# A nanobody against a bacterial polymerase nucleotidyl transferase domain-containing protein

The starting nanobody lies across a bacterial polymerase nucleotidyl transferase domain-containing protein, touching helices, strands and loops. All structures and binding outcomes here come from computation, and none has been measured.

Target sequence: MTATLQSVTDKVLPVLKEAGVTKSSLFGSYVRGDYRKDSDVDILVELPKGNSLLDLVRLEKKLEKALGKRVDLLTYNSVHPLLKDYISKDQLQIL

Starting nanobody: DVQLVESGGGLVQPGGSLRLSCAASESIFSFYTMAWYRQGPGEQRELVAVIDSKGNADYADSVKGRFTISRDNAKNMVYLLMSNLRPEDTAVYYCNRRTSGPWGQGTQVTVSS

Here is the predicted structure of the unmutated complex.
């Protein structure tokens, strides 16, 4: 795991754990290593049972605050079919 | 970055209805969870309604049963149908895929007799 990817993971994990998330992955440009300064951090989570899409949006805000970067937060169940192959190639489970 | 333009606001009496529109500049919009926010006078921006890429929706308690979020991915549009409007729904309404912005101009909704 690169130093940058470890830094992202270290900032993300406390927020996810506080939110009750037990399964999460990074994907996209940060996993591939081709991110730019303005690249979003792409994150998959499995929301705790009983959470809503409002909770997803609120979690995304907390993650953005912790990272100081824009975050695209998806759930494993809501991944668009066109993205599934893209994500499966470059996924790194962090939780 | 996706540019988003809100429209459809206006002045309406209590109990009335409005339909807000959010036009996205790029088709990649269809892959993202989208949300409507509102900011009343002197208030912080609050989350109102959320819709995921599959069309599942959730709402803030203050608007549940009165507002309906929907999307048309072929047209790169998100809508907010607001029914049974109350004076406390008066705000500038914004659509966005992020909680941190960037924010558009928004569209003003004023509910007053």
């Amino acid at each position: 795991m690169t130093a940058t990817l470890q830094s992202v993971t270290d900032k993300v994990l406390p927020v996810l754990k506080e939110a009750g998330v037990t399964k999460s992955s990074l994907f996209g440009s940060y996993v591939r290593g081709d991110y730019r300064k303005d690249s979003d951090v792409d994150i998959l989570v499995e929301l705790p049972k009983g959470n809503s899409l409002l909770d997803l949006v609120r979690l995304e805000k907390k993650l953005e605050k912790a990272l100081g970067k824009r975050v695209d937060l998806l759930t494993y169940n809501s991944v668009h079919p066109l993205l599934k192959d893209y994500i499966s190639k470059d996924q790194l489970q962090i939780l | 970055d996706v540019q988003l333009v809100e429209s459809g606001g206006g002045l309406v009496q209590p109990g009335g209805s409005l339909r807000l529109s959010c036009a996205a500049s790029e088709s990649i919009f269809s892959f993202y969870t989208m949300a409507w926010y509102r900011q009343g006078p002197g208030e912080q921006r609050e989350l109102v309604a959320v819709i995921d890429s599959k069309g599942n929706a959730d709402y803030a308690d203050s608007v549940k049963g009165r507002f309906t979020i929907s999307r048309d991915n072929a047209k790169n549009m998100v809508y907010l149908l607001m029914s049974n409007l109350r004076p406390e729904d008066t705000a500038v309404y914004y659509c966005n895929r992020r909680t941190s912005g960037p924010w558009g101009q928004g569209t003003q909704v004023t509910v007053s007799s």

Residues are numbered sequentially along each chain, not by an antibody scheme. The binder's framework L47 and CDR2 residues V50, D52 and D58 cover a hydrophobic patch formed by target L53, L54 and V57. Binder S53 and K54 hydrogen-bond to the target backbone at S78 and N77, while F31 in CDR1 rests on target H80, L82 and L83. In CDR3, R97 and R98 form salt bridges with target D40 and D72, T99 lies against target V57 and K61, and S100 hydrogen-bonds to target E64. Binder D1 pairs with target R70.

Each candidate carries substitutions in the binder and is compared with the incumbent, the best design so far.

1. Y59L in CDR2, with R98N and T99A in CDR3, is predicted to strengthen binding. R98 bridges to target D40 and D72 but sits near the like-charged target R70. Neutral N98 removes that repulsion, keeps a hydrogen bond to the target's V71 backbone and forms one with D72. A99 gives up target V57 but makes a backbone hydrogen bond to target E60, while position 59 stays peripheral. Charge relief may help, though no substitution is isolated. All three carry forward.

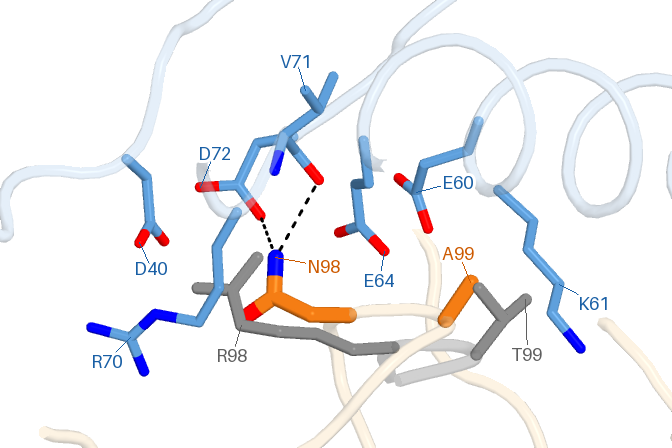
R98N and T99A near target D40, E60, K61, R70, V71 and D72, with old side chains gray, new ones orange and target residues blue. Throughout, dashed lines are the polar contacts of just the one model drawn; only those that persist from model to model count as bonds in the text.

2. With D52Q in CDR2, the nanobody is predicted to bind more tightly. Aspartate only rests against target L53 and S78. Glutamine keeps those contacts and adds hydrogen bonds to target T75 and S78, probably because its longer, neutral amide reaches these hydroxyl-bearing residues and can donate as well as accept. This candidate becomes the incumbent.

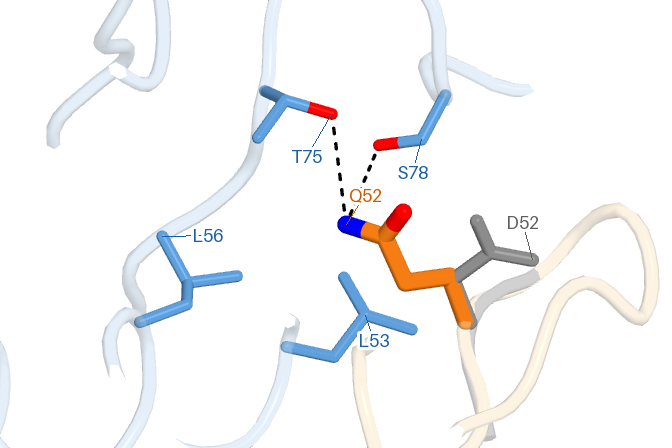
D52Q beside target L53, L56, T75 and S78.

3. Combining Y32I in CDR1 with D58L and L59Y in CDR2 is predicted to diminish binding sharply. The model cannot place this candidate reliably, so its contacts are unknown. In the incumbent, Y32 lies against target D72, and D58 hydrogen-bonds to the target's L53 backbone. A leucine side chain cannot make that bond, which is one possible cause. The incumbent stays.

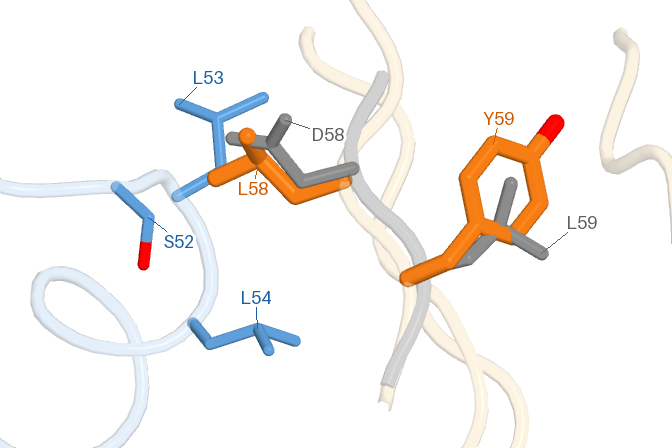
D58L and L59Y near target S52, L53 and L54, with the candidate laid onto the earlier design's pose.

4. The candidate carrying Q52D, N98R and A99P is predicted to bind much more weakly and is set aside. No dependable pose emerges. Two substitutions restore starting residues, giving up the amides that bond to target T75, S78 and D72. Proline also restricts the CDR3 backbone and lacks an amide hydrogen, so it may disrupt the bond from A99 to target E60.

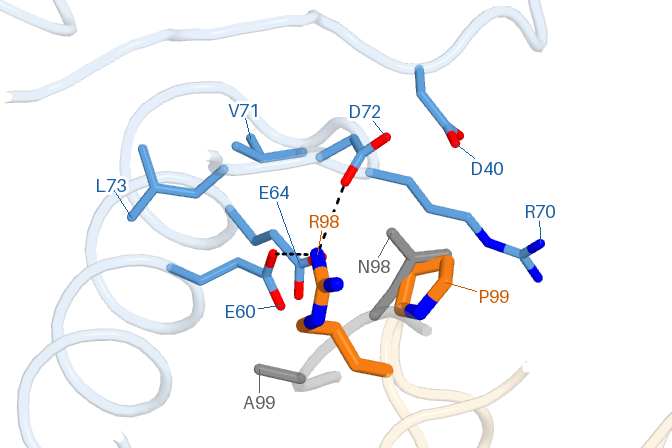
N98R and A99P among target D40, E60, E64, R70 and D72.

5. Together, Y32F, D58I and S100D are predicted to weaken binding greatly, leaving the incumbent in place. The binding geometry is uncertain. Phenylalanine removes the Y32 hydroxyl, and isoleucine removes the carboxylate beside the target's L53 backbone. Aspartate puts a negative charge where binder S100 bonds to the acidic target E64. Any of these could contribute.

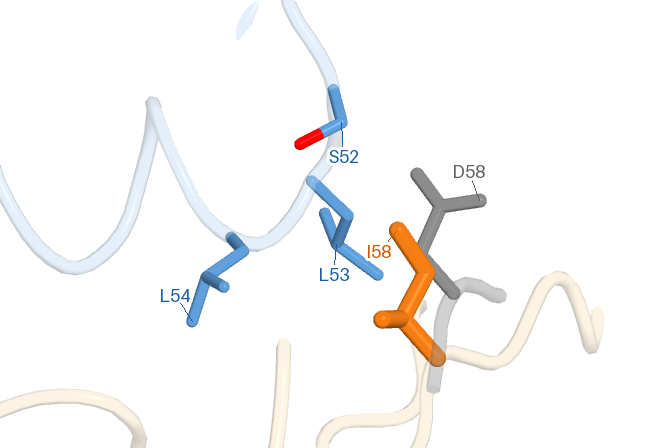
D58I near target S52, L53 and L54.

6. Three CDR2 substitutions, Q52R, S53A and L59F, are predicted to diminish binding substantially and are dropped. The model finds no trustworthy arrangement. Binder S53 and L59 only graze the target in the incumbent, so suspicion falls on position 52, where a long, charged arginine may not reproduce glutamine's bonds to target T75 and S78.

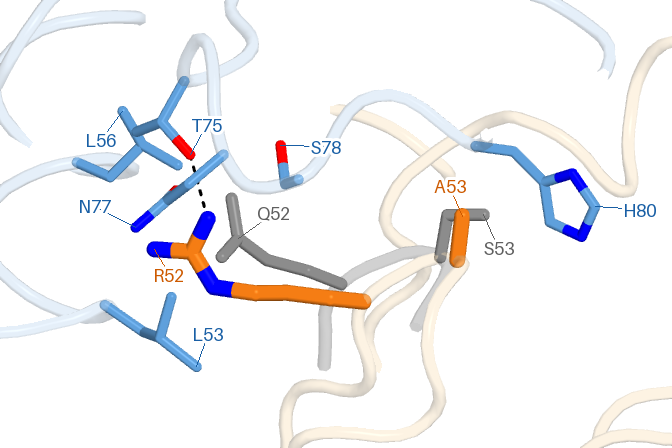
Q52R and S53A near target L53, T75, S78 and H80.

7. With Y32R, L59E and the CDR3 substitution P102M, the candidate is predicted to bind far more weakly, and the incumbent stands. R32 gains salt bridges to target D40 and D72, but binder N98 loses its contacts with target R70, V71 and D72. Binder R97 now sits near the like-charged target R70, which M102, unlike proline, no longer steadily touches. E59 remains peripheral. The new salt bridges seem not to repay the disturbance to CDR3.

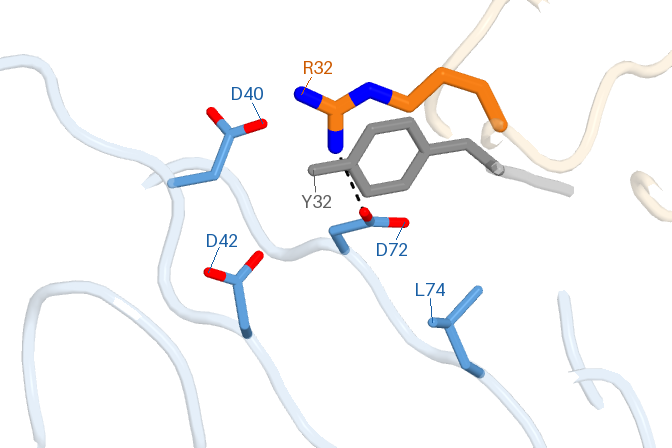
Y32R beside target D40, D42, D72 and L74.

8. Q52D, S53Y and N56I, all in CDR2, are predicted to weaken binding severely and are not kept. Y53 spreads over target S78 through P81, while position 56 only brushes target L53 before and after. D52 loses the bonds to target T75 and S78, and binder Y32, K54 and N98 each lose packing. Given candidate 2, removing glutamine is a likely cost, but the effect of tyrosine cannot be separated.

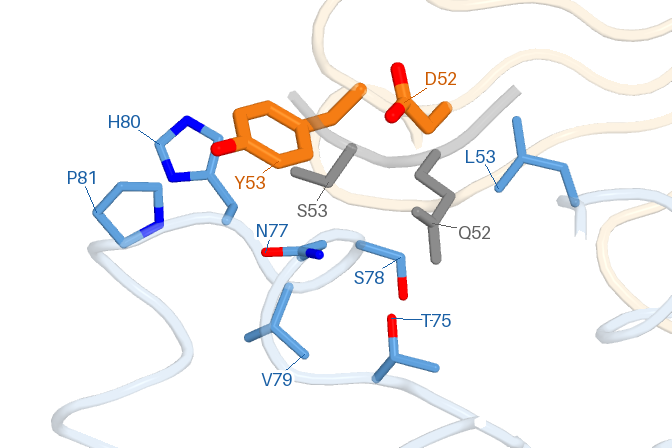
Q52D and S53Y near target L53, T75, S78, H80 and P81.

9. A large predicted weakening of binding follows from D58Y, N98T and A99F, so the incumbent remains. This candidate cannot be positioned with confidence. It replaces the side chains bonding to the target's L53 backbone and D72, and puts a bulky ring where A99 fits against target E60 and K61. Lost hydrogen bonds and crowding are both plausible.

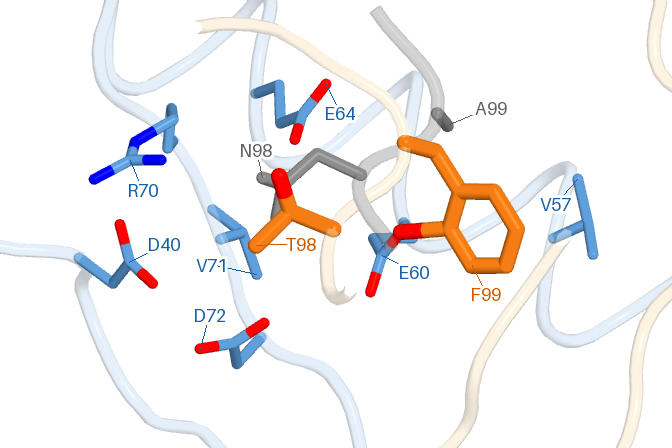
N98T and A99F among target V57, E60, R70, V71 and D72.

10. A99V alone is predicted to diminish binding and is not adopted. Valine reaches target V57 and still touches K61, but the backbone bond to target E60 disappears. Binder S100 loses its backbone bond to target E64, and binder R97 approaches target R70. A branched side chain, like the original threonine, may hold CDR3 in a less favorable position than alanine allows.

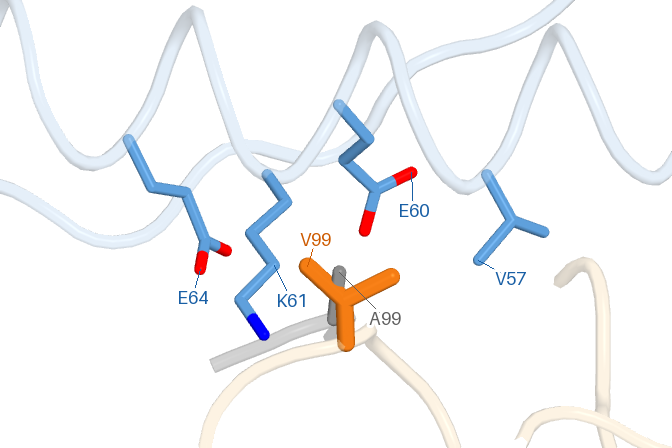
A99V beside target V57, E60, K61 and E64.

11. Y32P, D58K and G101R, one in each CDR, give a candidate predicted to bind much more weakly, and it is discarded. Its placement is unresolved. Proline removes the ring lying on target D72, lysine cannot accept a hydrogen bond from the target's L53 backbone, and R101 adds positive charge where glycine skims target R70. The blame cannot be apportioned.

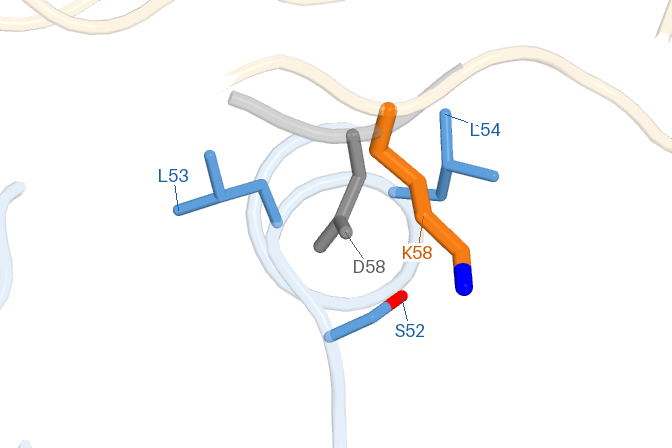
D58K near target S52, L53 and L54.

12. On its own, S53D in CDR2 is predicted to weaken binding, so serine stays. Serine hardly meets target S78 and H80, whereas aspartate hydrogen-bonds to the H80 backbone. However, binder F31 loses target L82, and binder N98 loses its packing on target R70. The new bond may come with a small shift that costs contacts elsewhere.

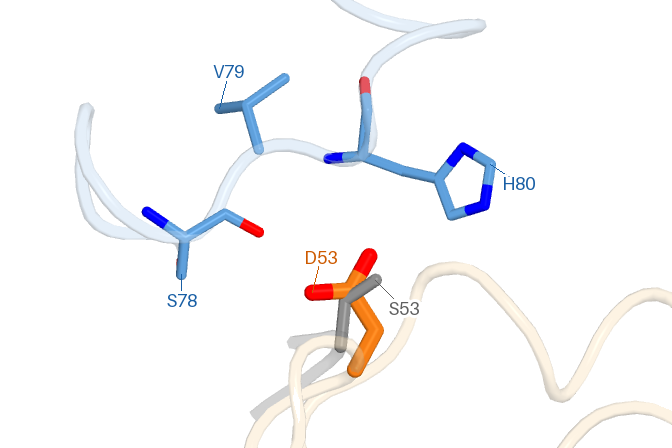
S53D beside target S78, V79 and H80.

13. Pairing the CDR1 substitutions Y32W and T33I with A99V is predicted to diminish binding heavily, and the incumbent holds. W32 has no consistent contact to replace tyrosine's on target D72, and I33, like threonine, only skirts target L56, L73 and L74. V99 again loses target E60, binder N98 loses its bond to target D72, and binder R97 nears target R70. The predicted drop exceeds that of A99V alone, suggesting an added cost from CDR1.

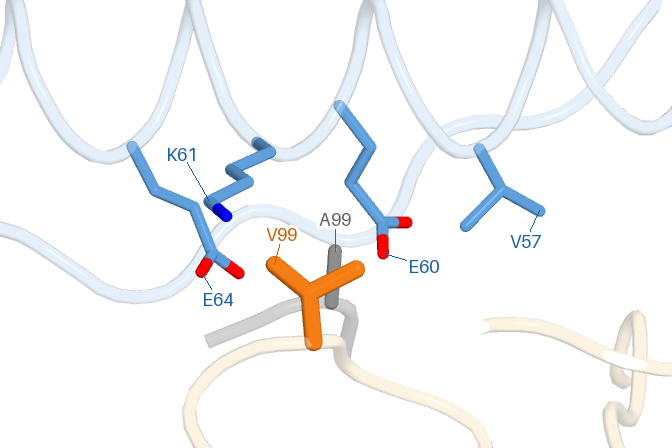
A99V near target V57, E60, K61 and E64.

14. The CDR3 combination N98S, A99V and S100Y is predicted to bind far more weakly and goes no further. S98 bonds to target E64 in place of V71 and D72, and V99 retains only target K61. Y100 trades hydrogen bonds to target E64 for packing on E64, G68, K69 and R70. Binder Y32 and Q52 also lose packing, and R97 approaches target R70. The loop appears to shift out of its earlier hydrogen-bond network.

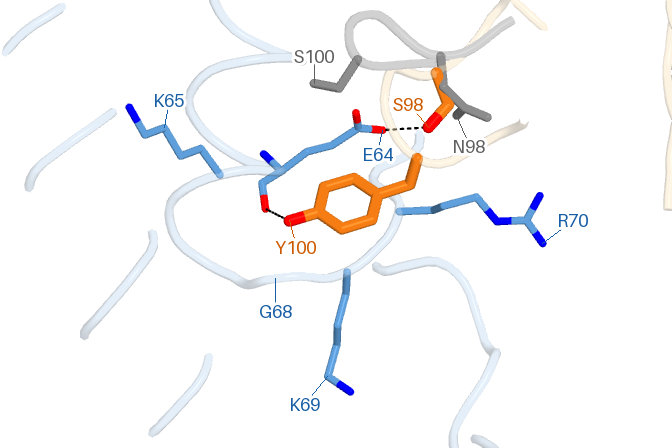
S100Y and N98S near target E64, G68, K69 and R70, with the old binder laid onto the new pose.

15. K54F in CDR2 is predicted to leave binding about the same. Lysine bonds to the target's N77 backbone and touches S78, whereas phenylalanine lies across target S78 through P81. The added packing may roughly offset the lost hydrogen bond. The incumbent keeps K54.

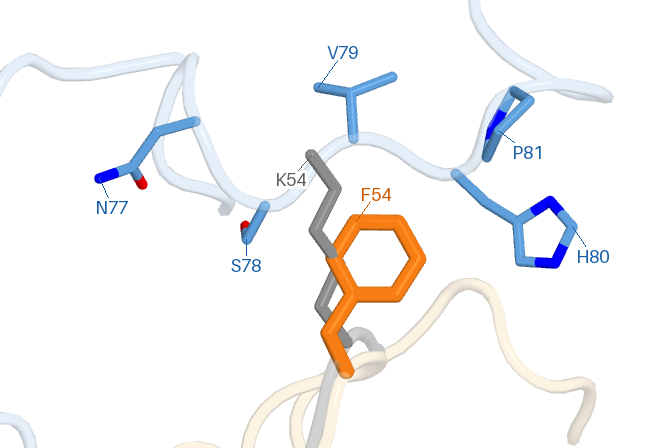
K54F beside target N77, S78, V79, H80 and P81.

16. Predicted binding is essentially unchanged by L59N, also in CDR2. Both leucine and asparagine make only glancing contact with target L54, so polarity seems to matter little at this edge of the interface. L59 is retained.

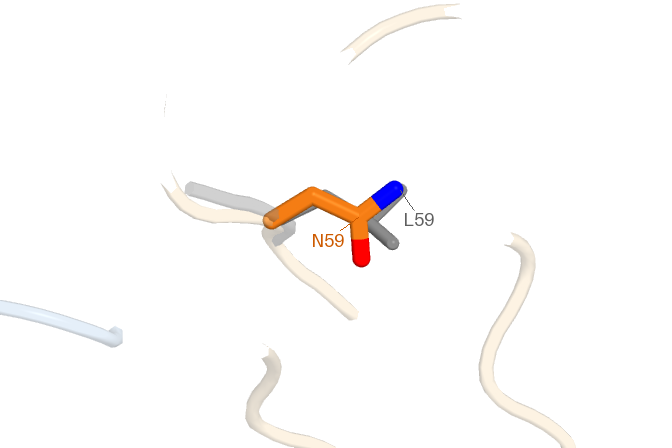
L59N, with no target residue close enough to be drawn.

17. F31M and T33N in CDR1, together with S53Y in CDR2, are predicted to boost binding. Flexible M31 keeps the contacts phenylalanine makes with target H80, L82 and L83. N33 turns a marginal position into a hydrogen bond with the target's L73 backbone. Y53 covers target S78 through P81 as in candidate 8, this time with Q52 present. The new bond and broader packing may both help, though neither is tested alone. All three are kept.

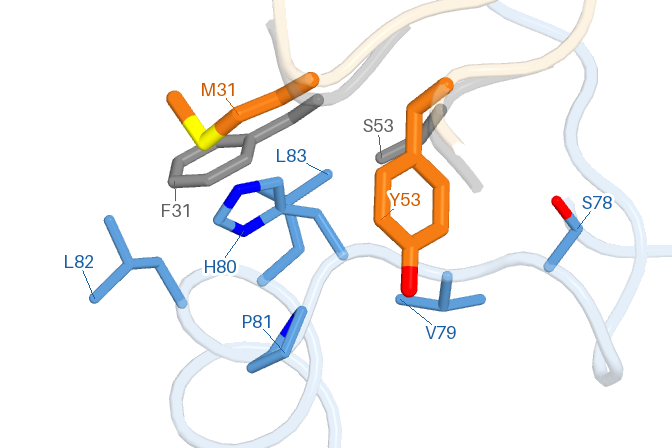
F31M and S53Y against target S78, V79, H80, P81, L82 and L83.

Candidate 17 is the best design overall. It carries F31M, T33N, D52Q, S53Y, Y59L, R98N and T99A, has a confidently modelled interface, and is predicted to bind much more tightly than the starting nanobody.

Final nanobody: DVQLVESGGGLVQPGGSLRLSCAASESIFSMYNMAWYRQGPGEQRELVAVIQYKGNADLADSVKGRFTISRDNAKNMVYLLMSNLRPEDTAVYYCNRNASGPWGQGTQVTVSS

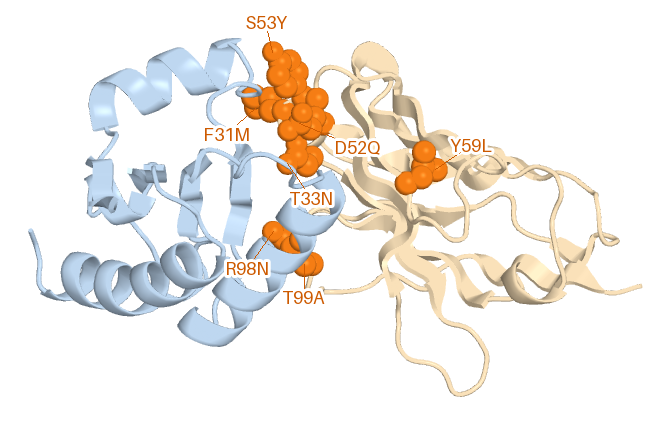
The whole final complex, with the target pale blue, the binder pale orange and side chains that differ from the start as orange spheres.

For this target, the predictions favor hydrophobic cover on two patches. Binder L47 and V50, never varied here, sit on target L53, L54 and V57. Methionine at binder position 31 and an aromatic ring at 53 cover the target's S78 to L83 stretch.

Between these patches, the predictions favor neutral amides: binder Q52 for target T75 and S78, N33 for the L73 backbone, and N98 for the V71 backbone and D72. Only Q52 has support from a single substitution. CDR3 appears to suit small residues at 99 and 100, beside target K61 and E64, with R97 pairing with target D40 and D72. Binder Y32 and D58 look worth keeping, since every candidate replacing either is predicted to bind far more weakly, although each also carries other substitutions. Positions 54 and 59 show some tolerance.

The predictions argue against branching or bulk at binder position 99, aspartate at 52 or 53, and extra positive charge near target R70. They also caution against gaining a salt bridge or hydrogen bond at the expense of established contacts elsewhere.